Designing a nanobody against a MerR-type helix-turn-helix protein

The target was an actinomycete protein containing a MerR-type helix-turn-helix domain, a fold known for binding DNA. The site lay on several helices and adjoining loops.

Target sequence: MRIGEFARRTGVSERALRYYEEQGLLTPERRPSGYRVYGDADVAAVRRIRILLGAGLNTAQILEILPCIVDEDGWLTPDCPELVEALREQRARIDSAIGELESTRANLDTIIGREKAAVSRGTRPPS

Starting nanobody: QVQLQESGGGLVAAGGSLRLSCAASGNIDDFYFMGWYRQAPGKERELVASIFDDGTTNYADSVKGRFTISRDNAKNTVYLAMASLKPEDTAVYYCAASRAEFGPFLPLLANVLDYWGQGTQVTVSS

Predicted starting complex, target first:
Amino acid sequence: MRIGEFARRTGVSERALRYYEEQGLLTPERRPSGYRVYGDADVAAVRRIRILLGAGLNTAQILEILPCIVDEDGWLTPDCPELVEALREQRARIDSAIGELESTRANLDTIIGREKAAVSRGTRPPS
Amino acid sequence: QVQLQESGGGLVAAGGSLRLSCAASGNIDDFYFMGWYRQAPGKERELVASIFDDGTTNYADSVKGRFTISRDNAKNTVYLAMASLKPEDTAVYYCAASRAEFGPFLPLLANVLDYWGQGTQVTVSS
């Protein structure tokens, strides 16, 4: 299939697909006329790229780890220690961000709780 | 290779205004996402303002209503207009961009961005 149909099938813009090829993440066949031809292997490759981007990896990280990835049961299985370490580092970054958001929420809960205490005291007239 | 270069930083009194510029060496129409991040001493980089290729903009709550992101494709430049500046806005401000496509929350993680400028210092005095 050509890039237009491939973009529709994968849900990725033609601009992004060309970028992924530039970065070495895709290697579609070329016809003698120079246009790109995409097959089922390319659909699978884009699916892996989208999963890894959705996990918050950048394209340079994805390029390094794609050779260590096998597709099992519709998900990606890491096949080497370097990939597992990279994924744990990304998970740690996400955990840190979640911790900051939880702390922010806890501060708001404290402020809200003081309003509830003030409302409870509001039934007594001030001296 | 696309390079990003920030300018317009400096020292400004509280309540003042600055406009940051981010000039791209390539065509900014190629970017899916462009954004401004800032890093105060001892803190991690945080997303301040962003603009997607469809024109959708987003702002951190701490700057909403005070900062405006915009882009000028003819000049290959993205701007951050900063008004009502506070000492808490003191940081190094970085322009960042991506040609990869992702969901709207992933840019909160700075590591997802492929292109970064060198940064420009903004200092707000009390």

Residues are numbered sequentially along each chain, without an antibody numbering scheme. All structures and effects described here were computed from models of the interface, not measured. Each mutant was built on, and compared with, the best design so far, called the baseline. Replacements always refer to the nanobody.

1. L106->Y altered a CDR3 leucine that rested against target G54 and G56. Predicted affinity decreased. The tyrosine kept the G54 contact and hydrogen-bonded to its backbone, but lost G56. A flexible aliphatic side chain probably fitted this glycine-lined surface better than a rigid ring.

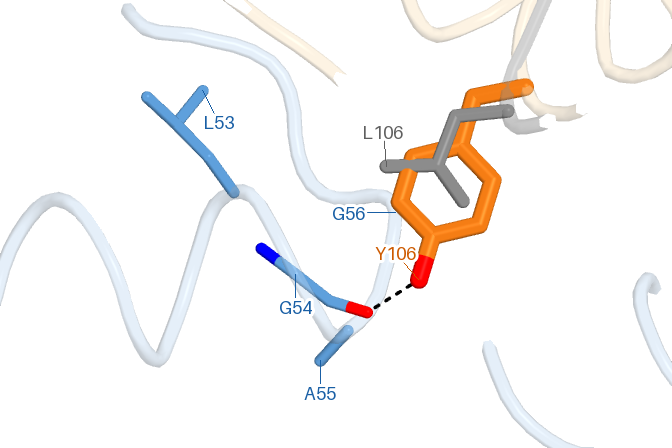
L106->Y near target G54 and G56, with the old side chain gray, the new one orange and target residues blue. Throughout, dashed lines are the polar contacts of just the one model drawn; the discussion ignores those that don't recur across predictions.

2. A100->W replaced a CDR3 alanine nestled against target Y20 and L53. The mutant was expected to reduce affinity sharply. No reliable binding pose emerged, suggesting that a space suited to a methyl group could not hold an indole.

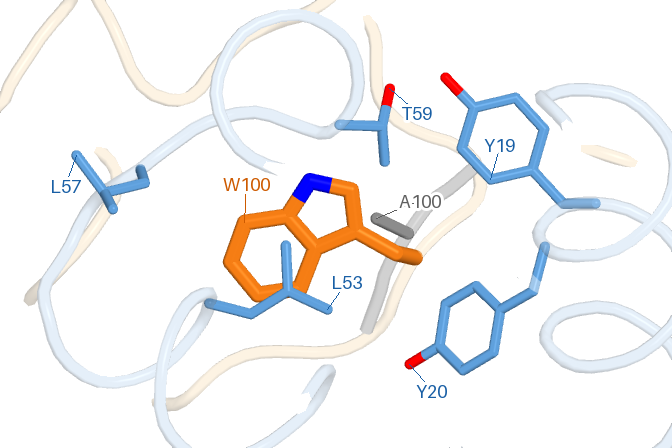
A100->W with target Y19, Y20, L53 and T59.

3. F33->V + G103->P changed residues in CDR1 and CDR3, neither in steady contact with the target. The pair outperformed in silico and became the baseline. V33 remained out of contact, while P103 packed against target G54. Nanobody F102 also reached target L53, and nanobody E101 formed a salt bridge with target R15. Proline may have stiffened the loop in a useful shape, although the two replacements were not separated.

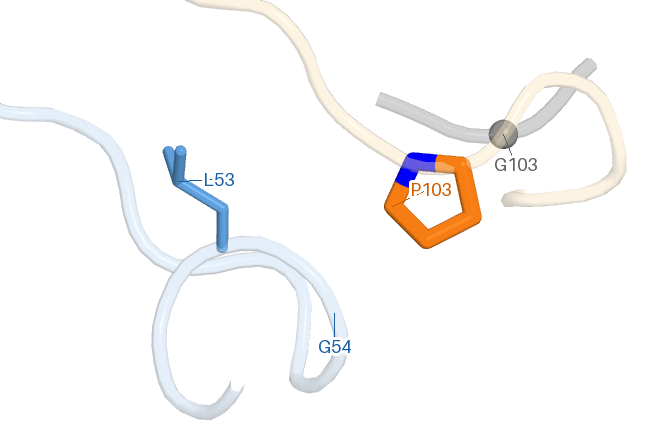
G103->P beside target L53 and G54.

4. E101->S shortened a CDR3 glutamate that hydrogen-bonded to the side chain and backbone of target S13, paired with R15, packed against A16 and bonded through its own backbone to Y20. Predicted affinity fell steeply. Serine merely grazed target L53, and new hydrogen bonds elsewhere did not compensate. It presumably lacked the reach and charge to hold this polar patch.

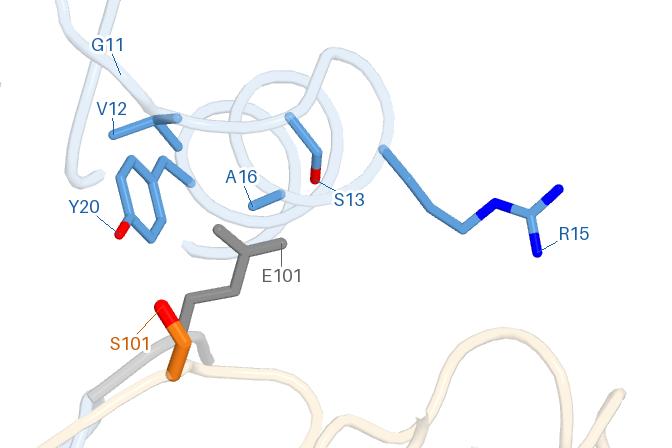
E101->S with target S13, R15, A16 and Y20.

5. L108->I exchanged isomers at a CDR3 position with no persistent target contact. The replacement was computed to be favorable and was carried forward. Isoleucine also stayed off the target, but nanobody N111 gained a hydrogen bond to target Q61. The branch near the backbone may have adjusted the loop indirectly.

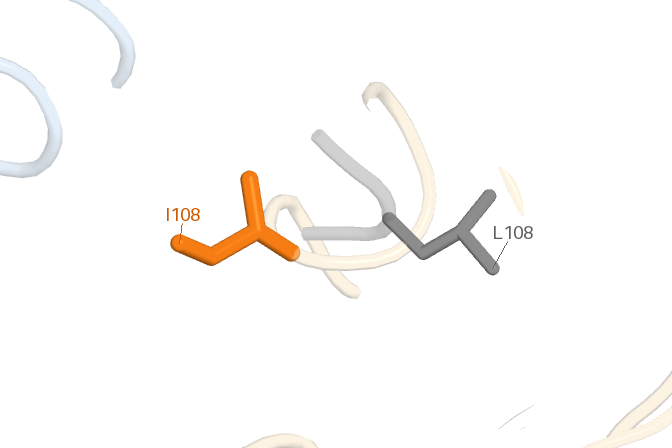
L108->I, with no target residue close enough to draw.

6. R99->Y replaced a CDR3 arginine that lay against target Y19 and formed a salt bridge with E22. Predicted affinity was essentially unchanged, so the baseline stood. Tyrosine retained the Y19 contact, and the backbone hydrogen bond to target R15 passed from nanobody D29 to D30. The lost salt bridge appeared dispensable.

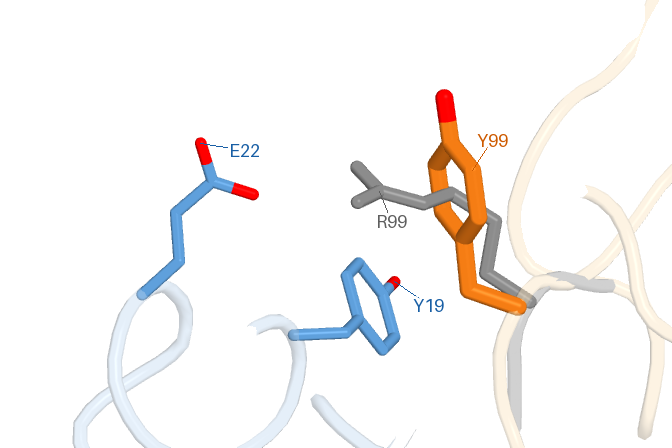
R99->Y with target Y19 and E22.

7. D53->W + A100->P changed a CDR2 aspartate paired with target R15 and the alanine touching target L53. The mutant underperformed badly in silico. W53 found no lasting contact. P100 packed against target Y19, L53 and T59, but neighboring E101 lost its contacts with target A16, Y20 and the S13 backbone. Proline may have displaced this glutamate, though the tryptophan could also have contributed.

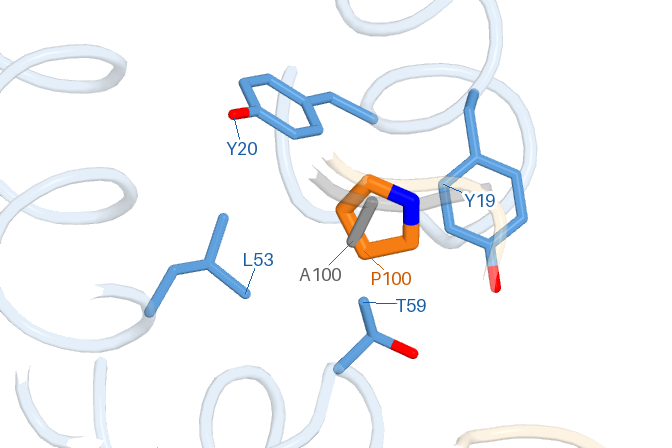
A100->P with target Y19, Y20, L53 and T59.

8. L109->P replaced a CDR3 leucine lying against target R93 and I94. This was expected to reduce affinity. Proline made no steady contact, and nanobody N111 lost its hold on target Q90 and R93. The shorter, constrained residue probably loosened this stretch from the target helix.

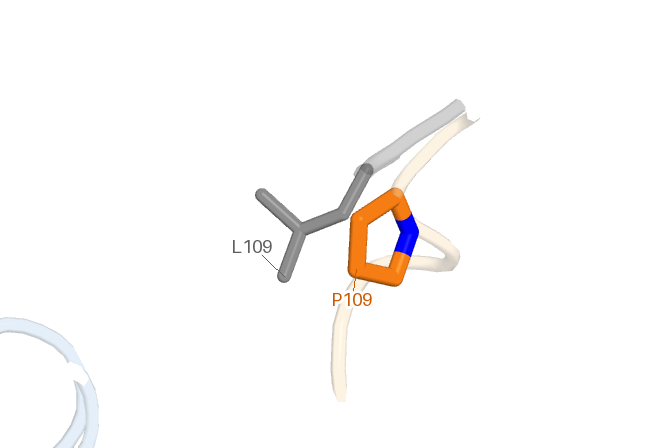
L109->P, with the old binder laid onto the new pose and no target residue close enough to draw.

9. A110->P altered the next CDR3 residue, which had no stable target contact. The replacement was computed to be neutral and was not kept. Proline likewise stayed clear, and nanobody N111 lost contact with target Q61 and R93, losses that did not account for the level outcome.

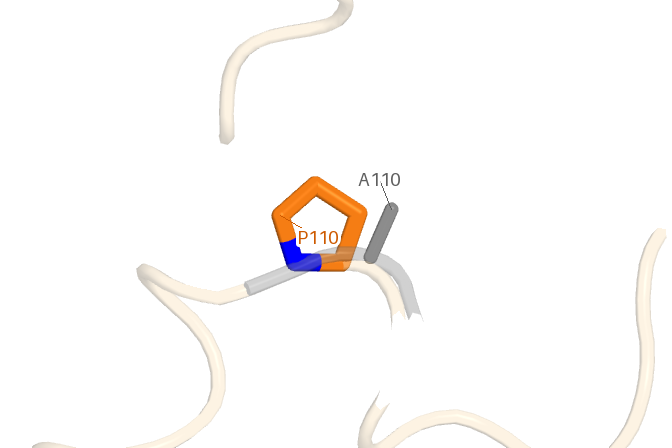
A110->P, with no target residue close enough to draw.

10. R99->Y + A110->P changed both the arginine touching target Y19 and E22 and the noncontacting alanine. In silico, the mutant matched the baseline, which was retained. Y99 packed against target R15 and Y19, while nanobody D29 lost its backbone bond to R15. Gains and losses may have balanced.

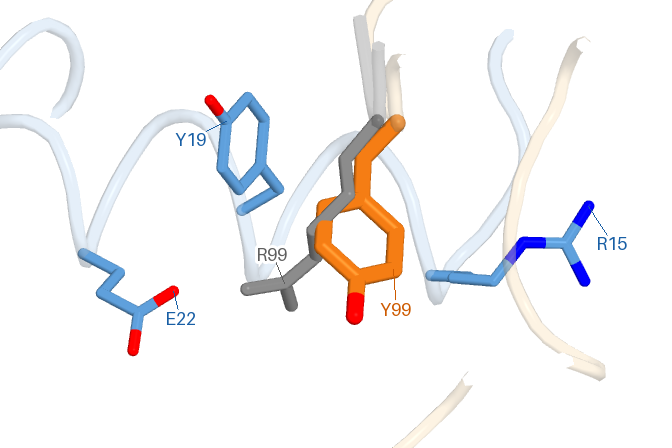
R99->Y with target R15, Y19 and E22.

11. D114->S replaced a CDR3 aspartate hydrogen-bonded to target Y19. Predicted affinity scarcely moved, and the baseline stood. Serine only brushed target Y19, N58 and T59, suggesting that the original bond added little.

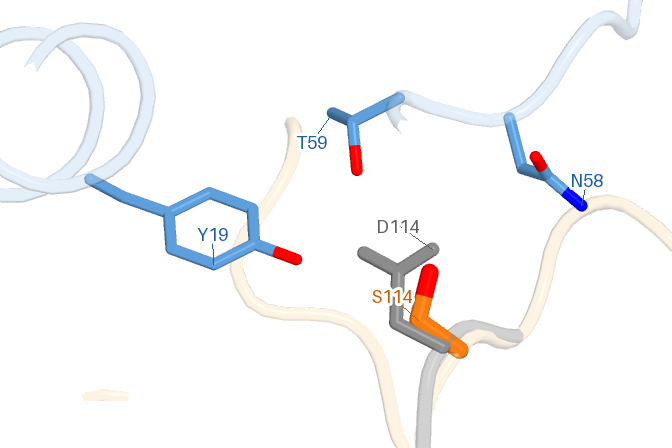
D114->S with target Y19, N58 and T59.

12. D30->S + A110->P changed a CDR1 aspartate that grazed target R15, along with the noncontacting alanine. The pair was computed to make little difference and was set aside. S30 hydrogen-bonded to R15, but nanobody D29 traded its backbone bond to R15 for simple packing, and L109 lost target I94. These shifts may have canceled.

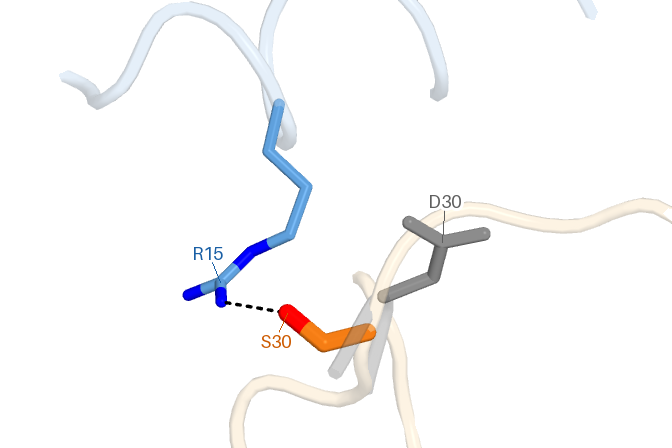
D30->S beside target R15.

13. F31->Y added a hydroxyl to a CDR1 ring that lightly touched target R15. No change in affinity was expected, and the baseline remained. Tyrosine made the same glancing contact, its hydroxyl apparently finding no target partner.

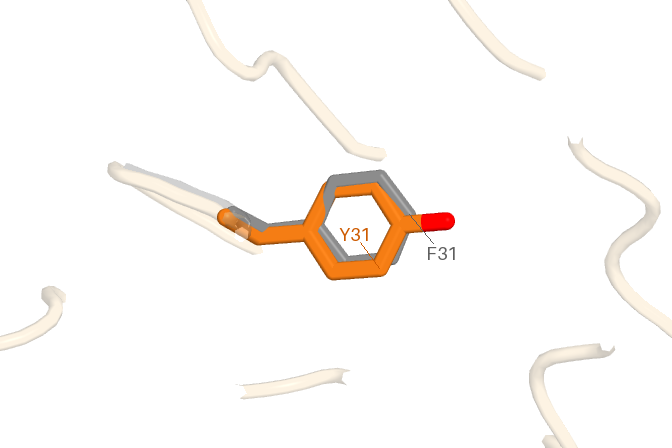
F31->Y, with no target residue close enough to draw.

14. R99->Y + P107->A replaced the arginine touching target Y19 and E22 and a CDR3 proline without steady contact. Predicted affinity increased, making this the baseline. Y99 packed against target R15 and Y19, nanobody D114 settled against target T59, and D30 took over the backbone bond to R15 from D29. A107 stayed off the target. Because R99->Y alone had been neutral, releasing the proline's constraint probably helped, by itself or together with the tyrosine.

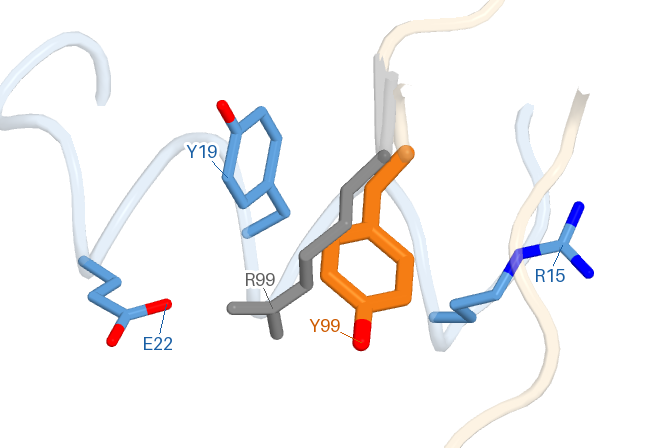
R99->Y with target R15, Y19 and E22.

15. Y99->R + P103->G restored the starting residues in place of the tyrosine on target R15 and Y19 and the proline on G54. The combination was computed to be strongly unfavorable. R99 regained its salt bridge with target E22, but G103 made no steady contact, nanobody F102 left target L53, and D114 lost its bond to target T59. Since arginine and tyrosine had performed alike earlier, the flexible glycine was the likelier cause, though it was not tested alone.

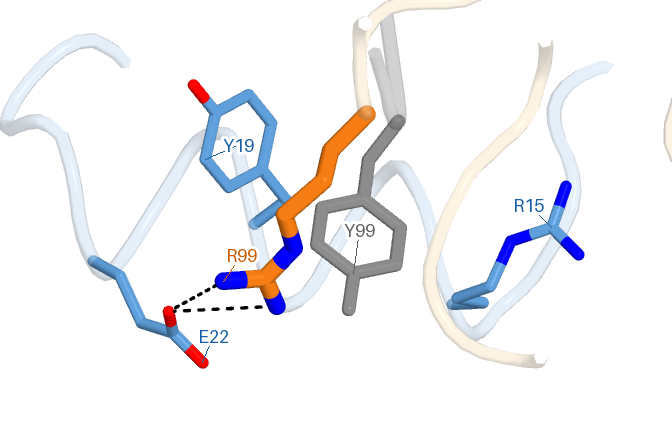
Y99->R with target R15, Y19 and E22.

16. I108->P + L109->T changed the noncontacting isoleucine and a leucine that now only skimmed target Q90, R93, I94 and A97. Predicted affinity dropped substantially. P108 made no lasting contact, and T109 just brushed R93. Farther away, target R15 lost its salt bridges with nanobody D53 and E101 and its bond to D30. Such distant losses suggested a shifted pose, attributable to neither replacement alone.

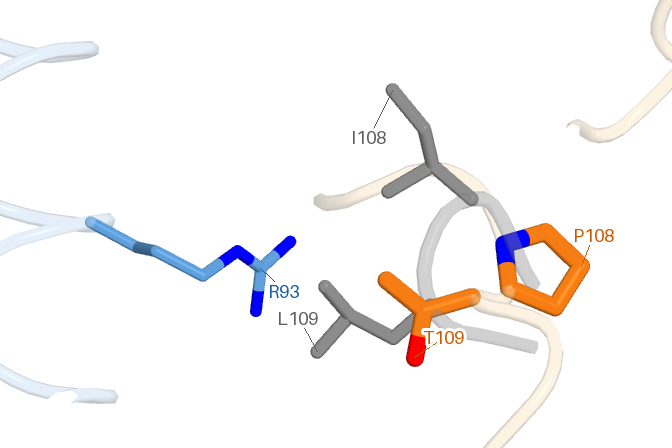
I108->P + L109->T near target R93, with the old binder laid onto the new pose.

17. D53->I replaced the CDR2 aspartate paired with target R15. The mutant performed on a par with the baseline in silico and was not adopted. Isoleucine barely reached R15, while nanobody D114 gained a bond to the backbone of target T59. This salt bridge therefore seemed expendable.

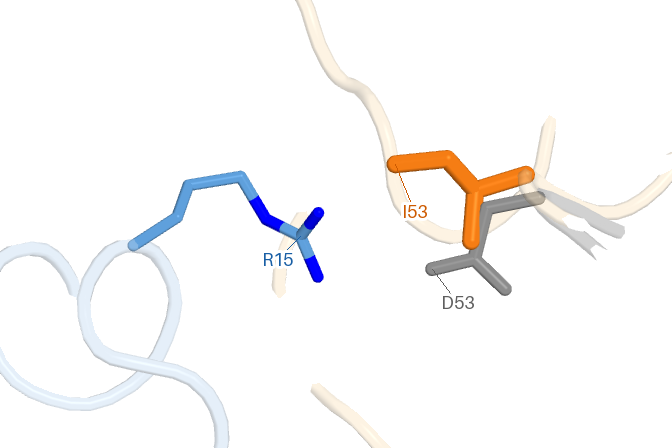
D53->I beside target R15.

The best design was mutant 14, carrying F33->V + R99->Y + G103->P + P107->A + L108->I. Its interface was modeled with confidence, and its predicted affinity was far higher than that of the starting nanobody.

Final nanobody: QVQLQESGGGLVAAGGSLRLSCAASGNIDDFYVMGWYRQAPGKERELVASIFDDGTTNYADSVKGRFTISRDNAKNTVYLAMASLKPEDTAVYYCAASYAEFPPFLAILANVLDYWGQGTQVTVSS

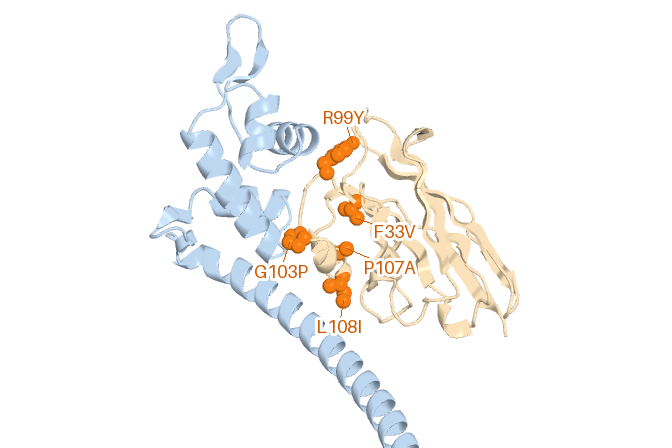
The final complex, with the target pale blue, the binder pale orange and side chains differing from the start as orange spheres.

For this target, the predictions favored an interface carried mainly by CDR3. Nanobody position 101 needed the long, acidic glutamate to engage target S13, R15 and A16, with small alanine beside it at 100. F102, P103 and L106 supplied nonpolar cover for target L53 and G54. N111 offered polar bonds to target G56, N58, Q61 and Q90, although it was never varied, and leucine was preferred at 109. Away from direct contact, isoleucine at 108 and, alongside Y99, alanine at 107 were favored, probably through loop shape. The charges at nanobody 53, 99 and 114 appeared individually optional. The models argued against great bulk at 100, serine at 101, tyrosine at 106 and proline at 109, and, less directly, against glycine at 103 and proline at 100 or 108.